Side-chain choices for a minibinder against a bacterial haem-binding domain-containing protein

A surface that mixes greasy, polar and charged groups poses a chemical problem: a binder has to cover the hydrophobic parts while giving partners to any polar groups that it takes out of water. The site on this bacterial haem-binding domain-containing protein was of that kind. It included a leucine-rich N-terminal helix, a helical stretch bearing aromatic rings and histidines, and a nearby loop leading into another helical segment.

The target sequence was: MKWSLITLAVLFVGAQFIRPAKTNPPVEQAKAIGAEAPLPEQVASVFKRACNDCHSNETVWPWYSNVAPASWFVIDHVNHGRSHMNFSEWARYNPREAAELLEEICKEVKGGGMPLNSYLLLHPDAKLSDDDKQTLCDWASAERQRLALRSK

The starting minibinder, 89 residues with two helices joined by a loop, was: SKKLERLKKKRRKLLKEFYKYLYLFFKVLAKIKINMKKGPPAFPSAGAYARQTDKDEMKLIGIFKITIKQTKALLKVEDEIEKEEKRLA

Folding the sequences together gives this model.
Amino acid sequence: MKWSLITLAVLFVGAQFIRPAKTNPPVEQAKAIGAEAPLPEQVASVFKRACNDCHSNETVWPWYSNVAPASWFVIDHVNHGRSHMNFSEWARYNPREAAELLEEICKEVKGGGMPLNSYLLLHPDAKLSDDDKQTLCDWASAERQRLALRSK
Amino acid sequence: SKKLERLKKKRRKLLKEFYKYLYLFFKVLAKIKINMKKGPPAFPSAGAYARQTDKDEMKLIGIFKITIKQTKALLKVEDEIEKEEKRLA
Repeated sequence: MKWSLITLAVLFVGAQFIRPAKTNPPVEQAKAIGAEAPLPEQVASVFKRACNDCHSNETVWPWYSNVAPASWFVIDHVNHGRSHMNFSEWARYNPREAAELLEEICKEVKGGGMPLNSYLLLHPDAKLSDDDKQTLCDWASAERQRLALRSK
Repeated sequence: SKKLERLKKKRRKLLKEFYKYLYLFFKVLAKIKINMKKGPPAFPSAGAYARQTDKDEMKLIGIFKITIKQTKALLKVEDEIEKEEKRLA
């Protein structure tokens, strides 16, 4: 009895000492997505509601990002999300890379793979309507076309 | 006392299950940490990687809830054992 309580307490207290960094690197708007071709209003709204917490340098850190083990998972998702695709650092992608990421955005949103289920549980306003998904995919297709013409 | 023996047997069973689920918790946590260290693969596999990680994290939460429930049950049984030992003294 007391050993199971002590075990849980020790693990919980010890876990609080594993504190990954929470950072929002500086944002240069000239390097962000939308700098060359402004995002339509609905697309920008989708990014703010559903994408930017994990895929931008402008993360809104929730209260549970301060308490392990939730903090480990949130910070890890943000780090890996930024590493894979970062809307605040869009300029670092050449046109081919950007086109592939745009295709992935539409595929993941239409397939229901993004936003992640755990994120939607805690952020219900991030759930995308069919109209949101279609608007996002139409924009992504148009942006891919724009990039293809620029590269010529 | 028969009552005391039943309570002690119940305690042993609950404790065995607690450590079984605690082991499972750390097994799943280790899987998550190993996969996170590798990082996401390139498209098209990146989405599947993210979804599997999310699924494992939800599983971890479920296992932790079970260990909390078991700890509550152990507290109750331990209290009953203490009362019975005091009564028999």

All structures and substitution effects described here came from computation, and none was measured in an experiment. Each variant was made from, and compared with, the best design up to that point, called the template.

With A46S+R51T, predicted binding was weaker, and the starting design remained the template. In the binder's second helix, A46 had rested against target H84, while R51 had formed a salt bridge with target E108 and touched G113. The variant could not be placed reliably on the target, so its contacts were unknown. Threonine is short and uncharged and could not have kept the salt bridge, a plausible cost, although the two substitutions were not separated.

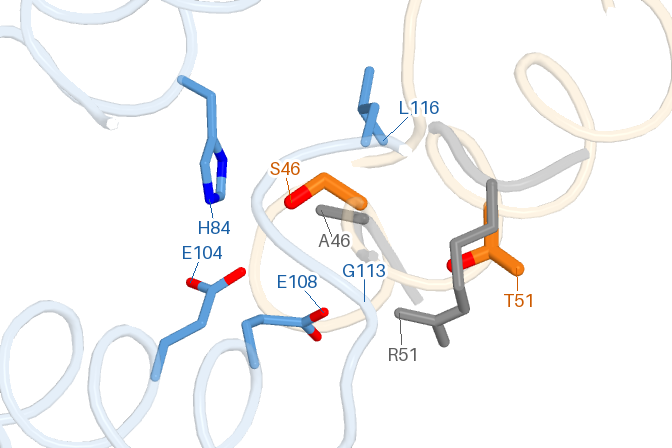
A46S+R51T near target H84, E104, E108, G113 and L116, with old side chains in gray, new ones in orange and target residues in blue. Each close-up shows one of several predicted models, with close polar atoms joined by dashes; the discussion ignores those that don't recur across predictions.

T53Q+L74N was expected to be a much stronger binder and became the template. Binder L74, in the second helix, had only grazed target M1 and S4, whereas N74 made a hydrogen bond to S4. An amide plausibly suited the serine hydroxyl better than a hydrocarbon did. Binder T53 had brushed target H77, and Q53 found no lasting partner. Elsewhere, binder L15 and L75 gained contact with target W3 and K2, respectively, and binder F43 left target E104. The gain belonged to the pair, since neither substitution was made alone.

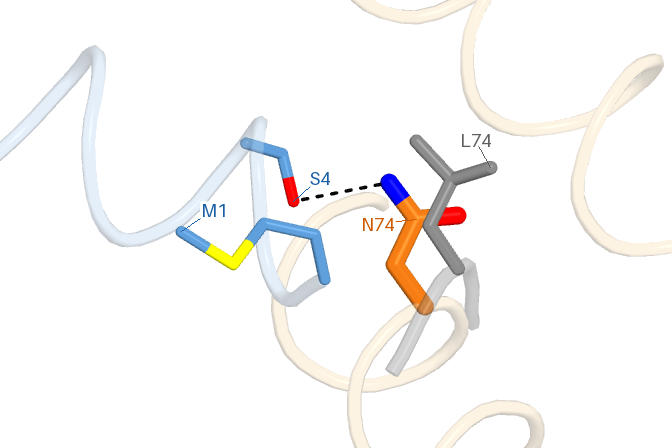
L74N beside target M1 and S4.

Computed binding went down with Y19Q+A46T, and the variant was set aside. Y19, in the binder's first helix, had lain against target T7 and hydrogen-bonded to it, but Q19 held no steady contact. T46 still met target H84, as alanine had. New hydrogen bonds, from binder Y49 to target D76 and from binder T71 to target S4, did not compensate. Either the missing ring or the branched side chain at position 46 may have been responsible.

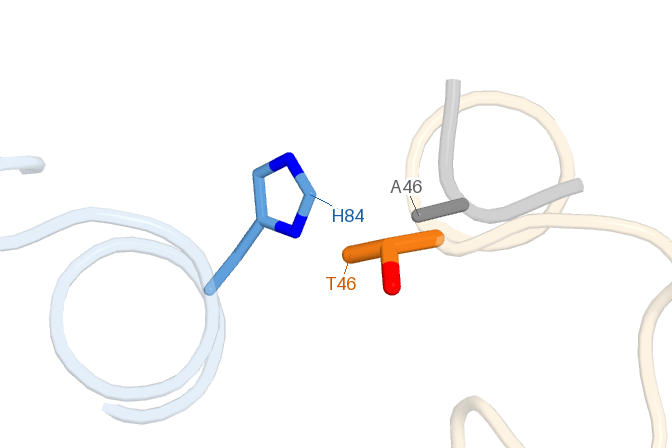
A46T beside target H84.

A50L+E57R made predicted binding much weaker and was not kept. Both positions lay in the second helix. L50 settled against target M114, which alanine had hardly reached. Binder E57 had contacted target F73 and H77 and hydrogen-bonded to H77, while sitting near the like charge of target D76. Arginine might have seemed a remedy for that repulsion, and it kept the F73 contact and a hydrogen bond to H77. However, it lost the packing against H77, and binder R51 lost target G113. Fit may have mattered more than charge here, though L50 could also have contributed.

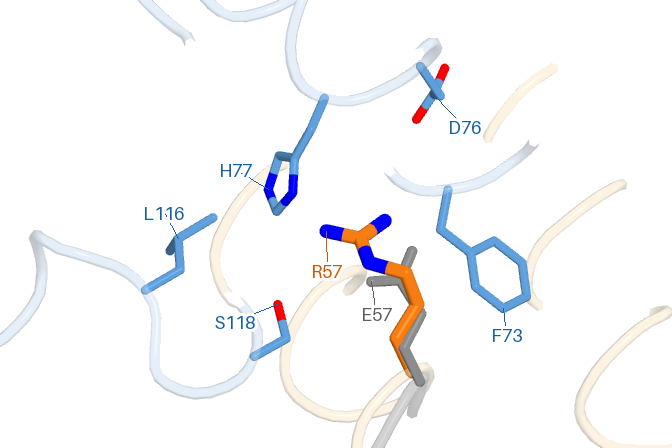
E57R among target F73, D76, H77, L116 and S118.

For D54N+E78Q, computed binding went down sharply, leaving the template unchanged. D54, in the binder's second helix, had leaned on target L116 and made hydrogen bonds to the backbone of N117 and S118 and to the S118 side chain. N54 kept these contacts except for the bond to N117. A carboxylate accepts hydrogen bonds on both oxygens and suits the exposed backbone NH groups at the start of a helix, so a neutral amide was probably a poorer match. Q78 touched target M1 just as E78 had, which pointed toward position 54 without proving it responsible.

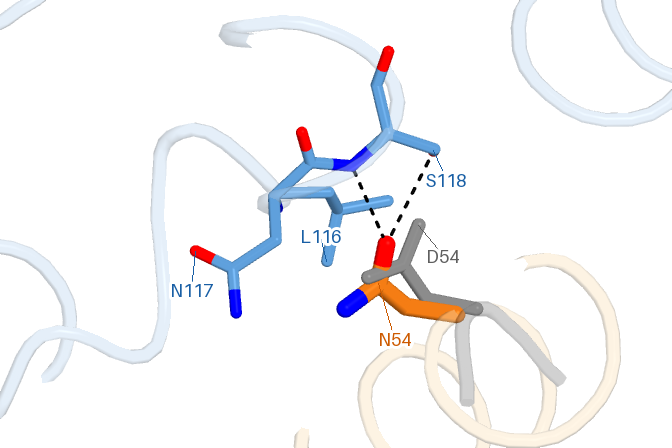
D54N beside target L116, N117 and S118.

D54N+I68P was expected to be a far weaker binder and was dropped. No dependable bound arrangement emerged. Binder I68 had made only glancing contact with target L8, but it lay within the second helix, where proline cannot donate the usual backbone hydrogen bond. A distorted helix may therefore have compounded the loss of the carboxylate facing target N117 and S118.

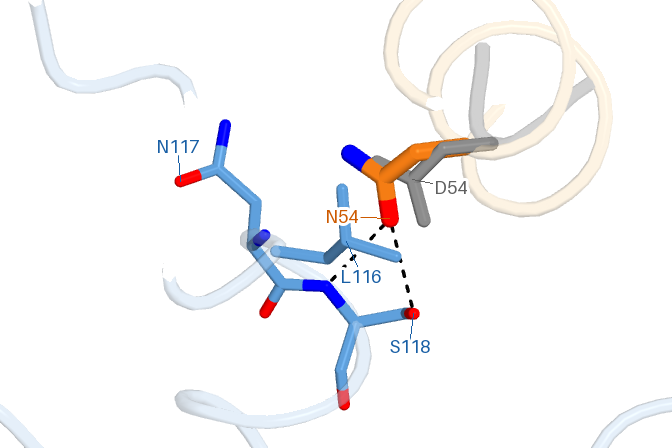
D54N with target L116, N117 and S118 drawn around it.

Predicted binding was also much weaker with D54R+T71Y, so the template stood. Again the model gave no trustworthy complex. Arginine put a long, positive hydrogen-bond donor where a short acceptor had met the target backbone. Farther along the same helix, tyrosine put a large ring where T71 had fitted against target S4, L5 and L8. Either change could have disrupted the interface.

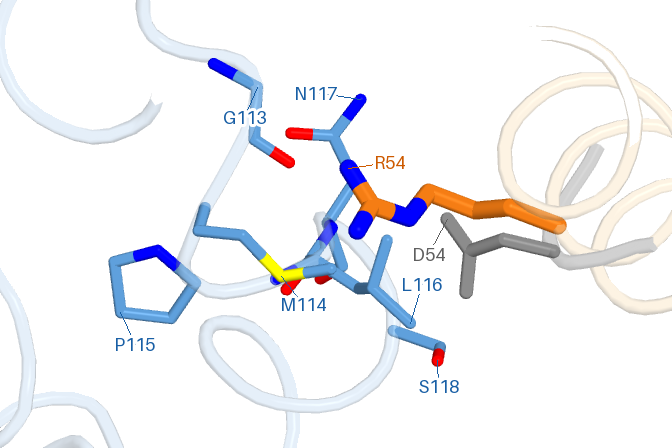
D54R, with the variant laid onto the template's pose, near target G113, M114, P115, L116, N117 and S118.

A50F left computed binding about the same and was not adopted. Alanine had scarcely reached target M114 and L116, whereas phenylalanine contacted both, along with H80 and G81. Binder Y49 gained hydrogen bonds to target D76 and H80, while binder R51 lost target G113. There was evidently room for a ring, but the added contacts brought no net advantage.

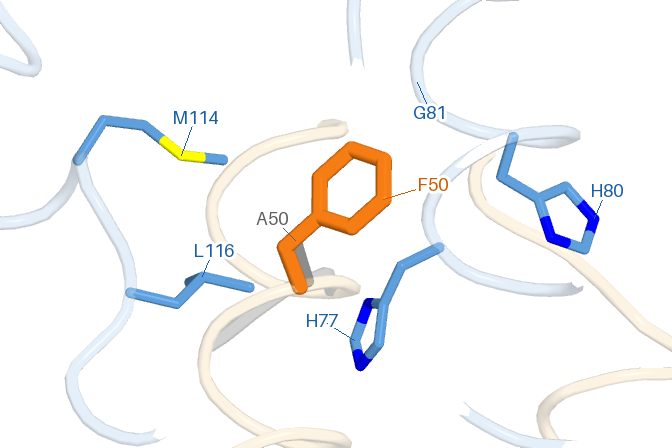
A50F among target H77, H80, G81, M114 and L116.

With P40S+A50F, predicted binding was essentially unchanged, and the template was retained. P40, in the binder's loop, had rested on target H80, and serine gave up that contact. F50 now lay against target H80, H84 and M114. Since A50F alone had also been neutral, the proline appeared dispensable, at least with phenylalanine covering the same histidine.

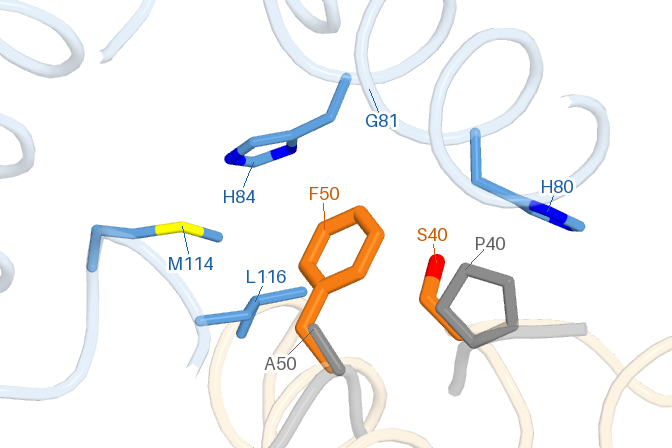
P40S+A50F near target H80, G81, H84, M114 and L116.

F26V+E57D was expected to be a weaker binder and was not carried forward. F26, in the first helix, had touched target L11, while valine made no persistent contact. D57 kept the contact with target F73 and the hydrogen bond to H77 but no longer packed against that histidine, which binder Q53 now touched. Arginine at position 57 had lost the same packing, suggesting that glutamate's length suited the spot, though both results involved a second substitution.

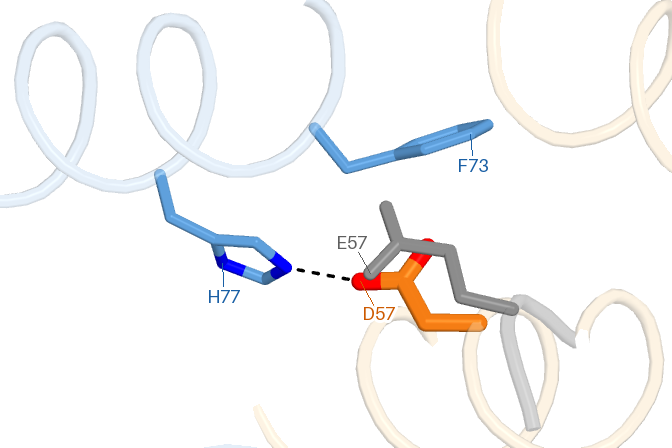
E57D beside target F73 and H77.

Computed binding went up with E78D, and this variant became the template. Late in the second helix, E78 had packed against target M1, whereas the shorter aspartate only skimmed M1 and K2. Binder Y49 gained a hydrogen bond to target D76, binder E57 was no longer close to that acid, and binder R51 lost target G113. The same shifts had accompanied A50F without benefit, so the contacts did not clearly explain the improvement.

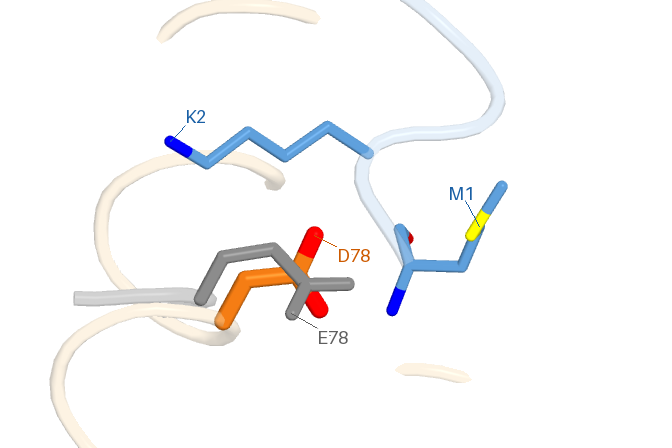
E78D beside target M1 and K2.

K33M made no appreciable difference to predicted binding and was left out. This first-helix lysine had been at the edge of contact with target W72, and methionine lay against the ring. Binder N74 and D78 also drew in against target S4 and M1, respectively. Methionine is generally a good neighbour for tryptophan, but the closer fit did not improve the design.

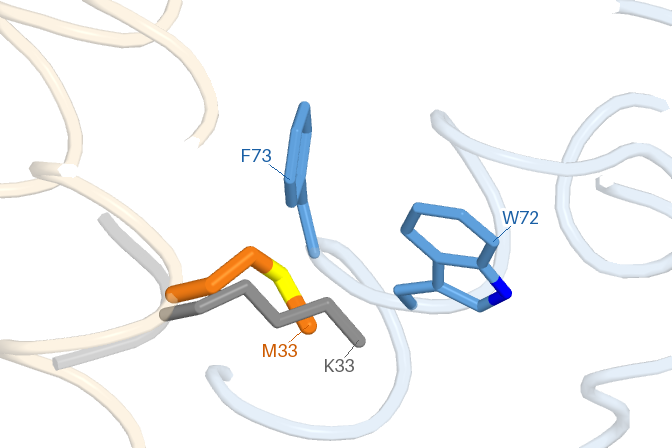
K33M beside target W72 and F73.

For L15M+Y49H, predicted binding was weaker, and the template stayed. In the first helix, M15 kept leucine's contact with target W3 and added S4. In the second, Y49 had hydrogen-bonded to target D76 and leaned on H80, whereas H49 had no stable partner. Histidine was perhaps too short to stand in for tyrosine and its hydroxyl. Binder Y19 also lost its packing against target T7, however, so the cost could have arisen in either region.

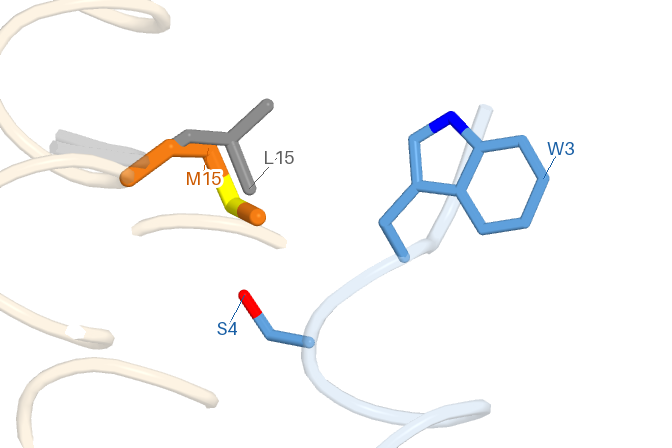
L15M beside target W3 and S4.

A46L sent computed binding down and was rejected. Alanine had touched target H84, and leucine reached both H80 and H84. The contacts alone did not account for the decline, but a larger side chain may have crowded a place where the two proteins approached closely. The serine and threonine variants had also fared worse, although only this one isolated position 46.

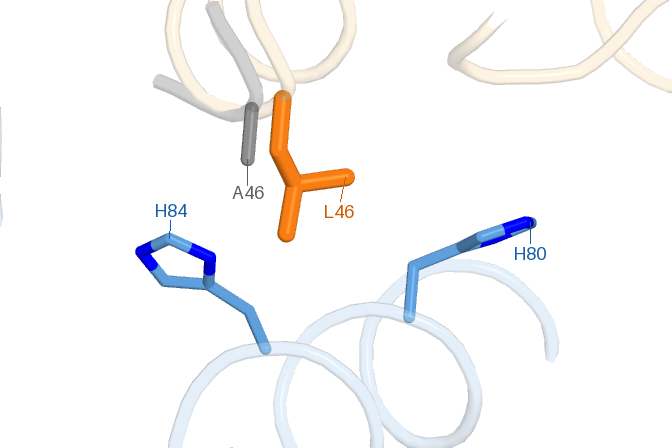
A46L beside target H80 and H84.

F18H+Q70N was expected to be a stronger binder and took over as the template. F18, in the first helix, had contacted target S4, T7 and L8. H18 instead met M1 and S4 and hydrogen-bonded to S4. Its neighbours changed partners too: binder L15 moved from target W3 to M1, binder Y19 moved from target T7 to S4, and binder L22 gained target L8. Position 70, in the second helix, had no consistent contact before or after. A ring able to pair with the serine was thus the likelier cause, though an indirect effect of Q70N was not excluded.

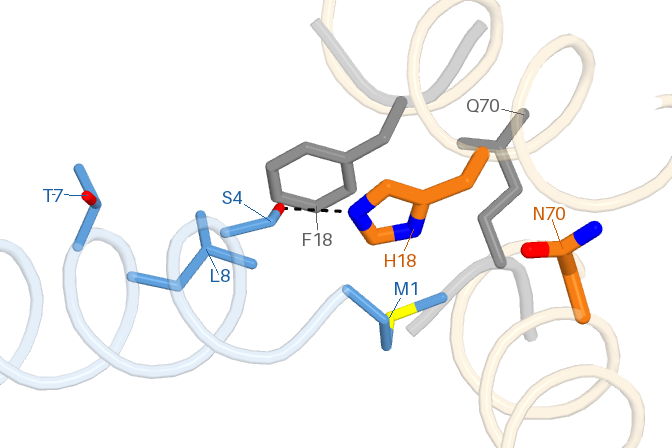
F18H+Q70N, with target M1, S4, T7 and L8.

With F26V, computed binding held about level, and the template was kept. F26 had by now been resting on target L8, and valine lost that contact at no evident cost. This suggested that E57D had been the harmful part of F26V+E57D, with the caution that the template had changed in between.

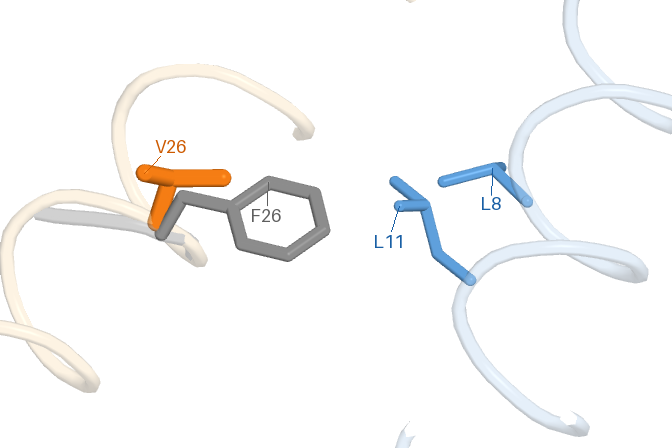
F26V near target L8 and L11.

The best design overall carried F18H+T53Q+Q70N+L74N+E78D. Its predicted binding was much stronger than that of the starting design, and its interface was modelled with confidence.

Its sequence was: SKKLERLKKKRRKLLKEHYKYLYLFFKVLAKIKINMKKGPPAFPSAGAYARQQDKDEMKLIGIFKITIKNTKANLKVDDEIEKEEKRLA

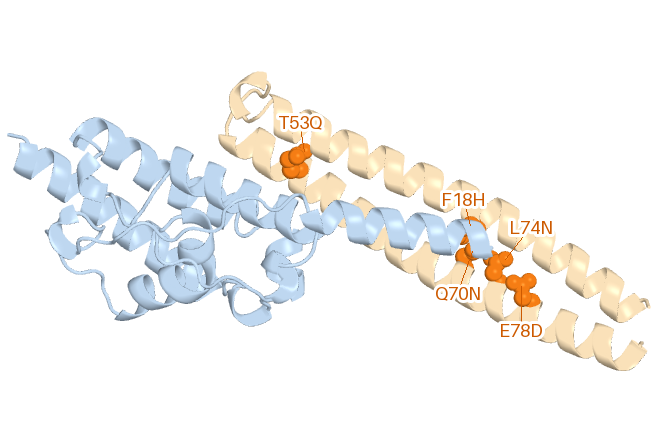
The whole final complex, with the target in pale blue, the binder in pale orange and the side chains that differ from the start as orange spheres.

Taken together, the predictions favored well-placed polar groups on the binder's second helix. The strongest case was aspartate at 54, accepting hydrogen bonds from target N117 and S118: every variant that replaced it fared far worse, although each carried another substitution. Paired substitutions also supported glutamate at 57 against target F73 and H77, tyrosine at 49 reaching target D76 and H80, and arginine at 51 opposite target E108. Alanine was preferred at 46, beside target H84. Binder L29, I32, M36 and L60 supplied hydrophobic cover for target F73, but were never varied.

Along the target's N-terminal helix, the predictions favored aspartate at binder position 78 and, each as part of a pair, histidine at 18 and asparagine at 74, all near target M1 or S4. They were largely indifferent to extra hydrophobic contact from M33 or F50 of the binder, and to removal of its ring at 26 alone. They argued against neutralizing or reversing the charge at 54, shortening the acid at 57 or making it basic, enlarging residue 46, and placing proline within the second helix.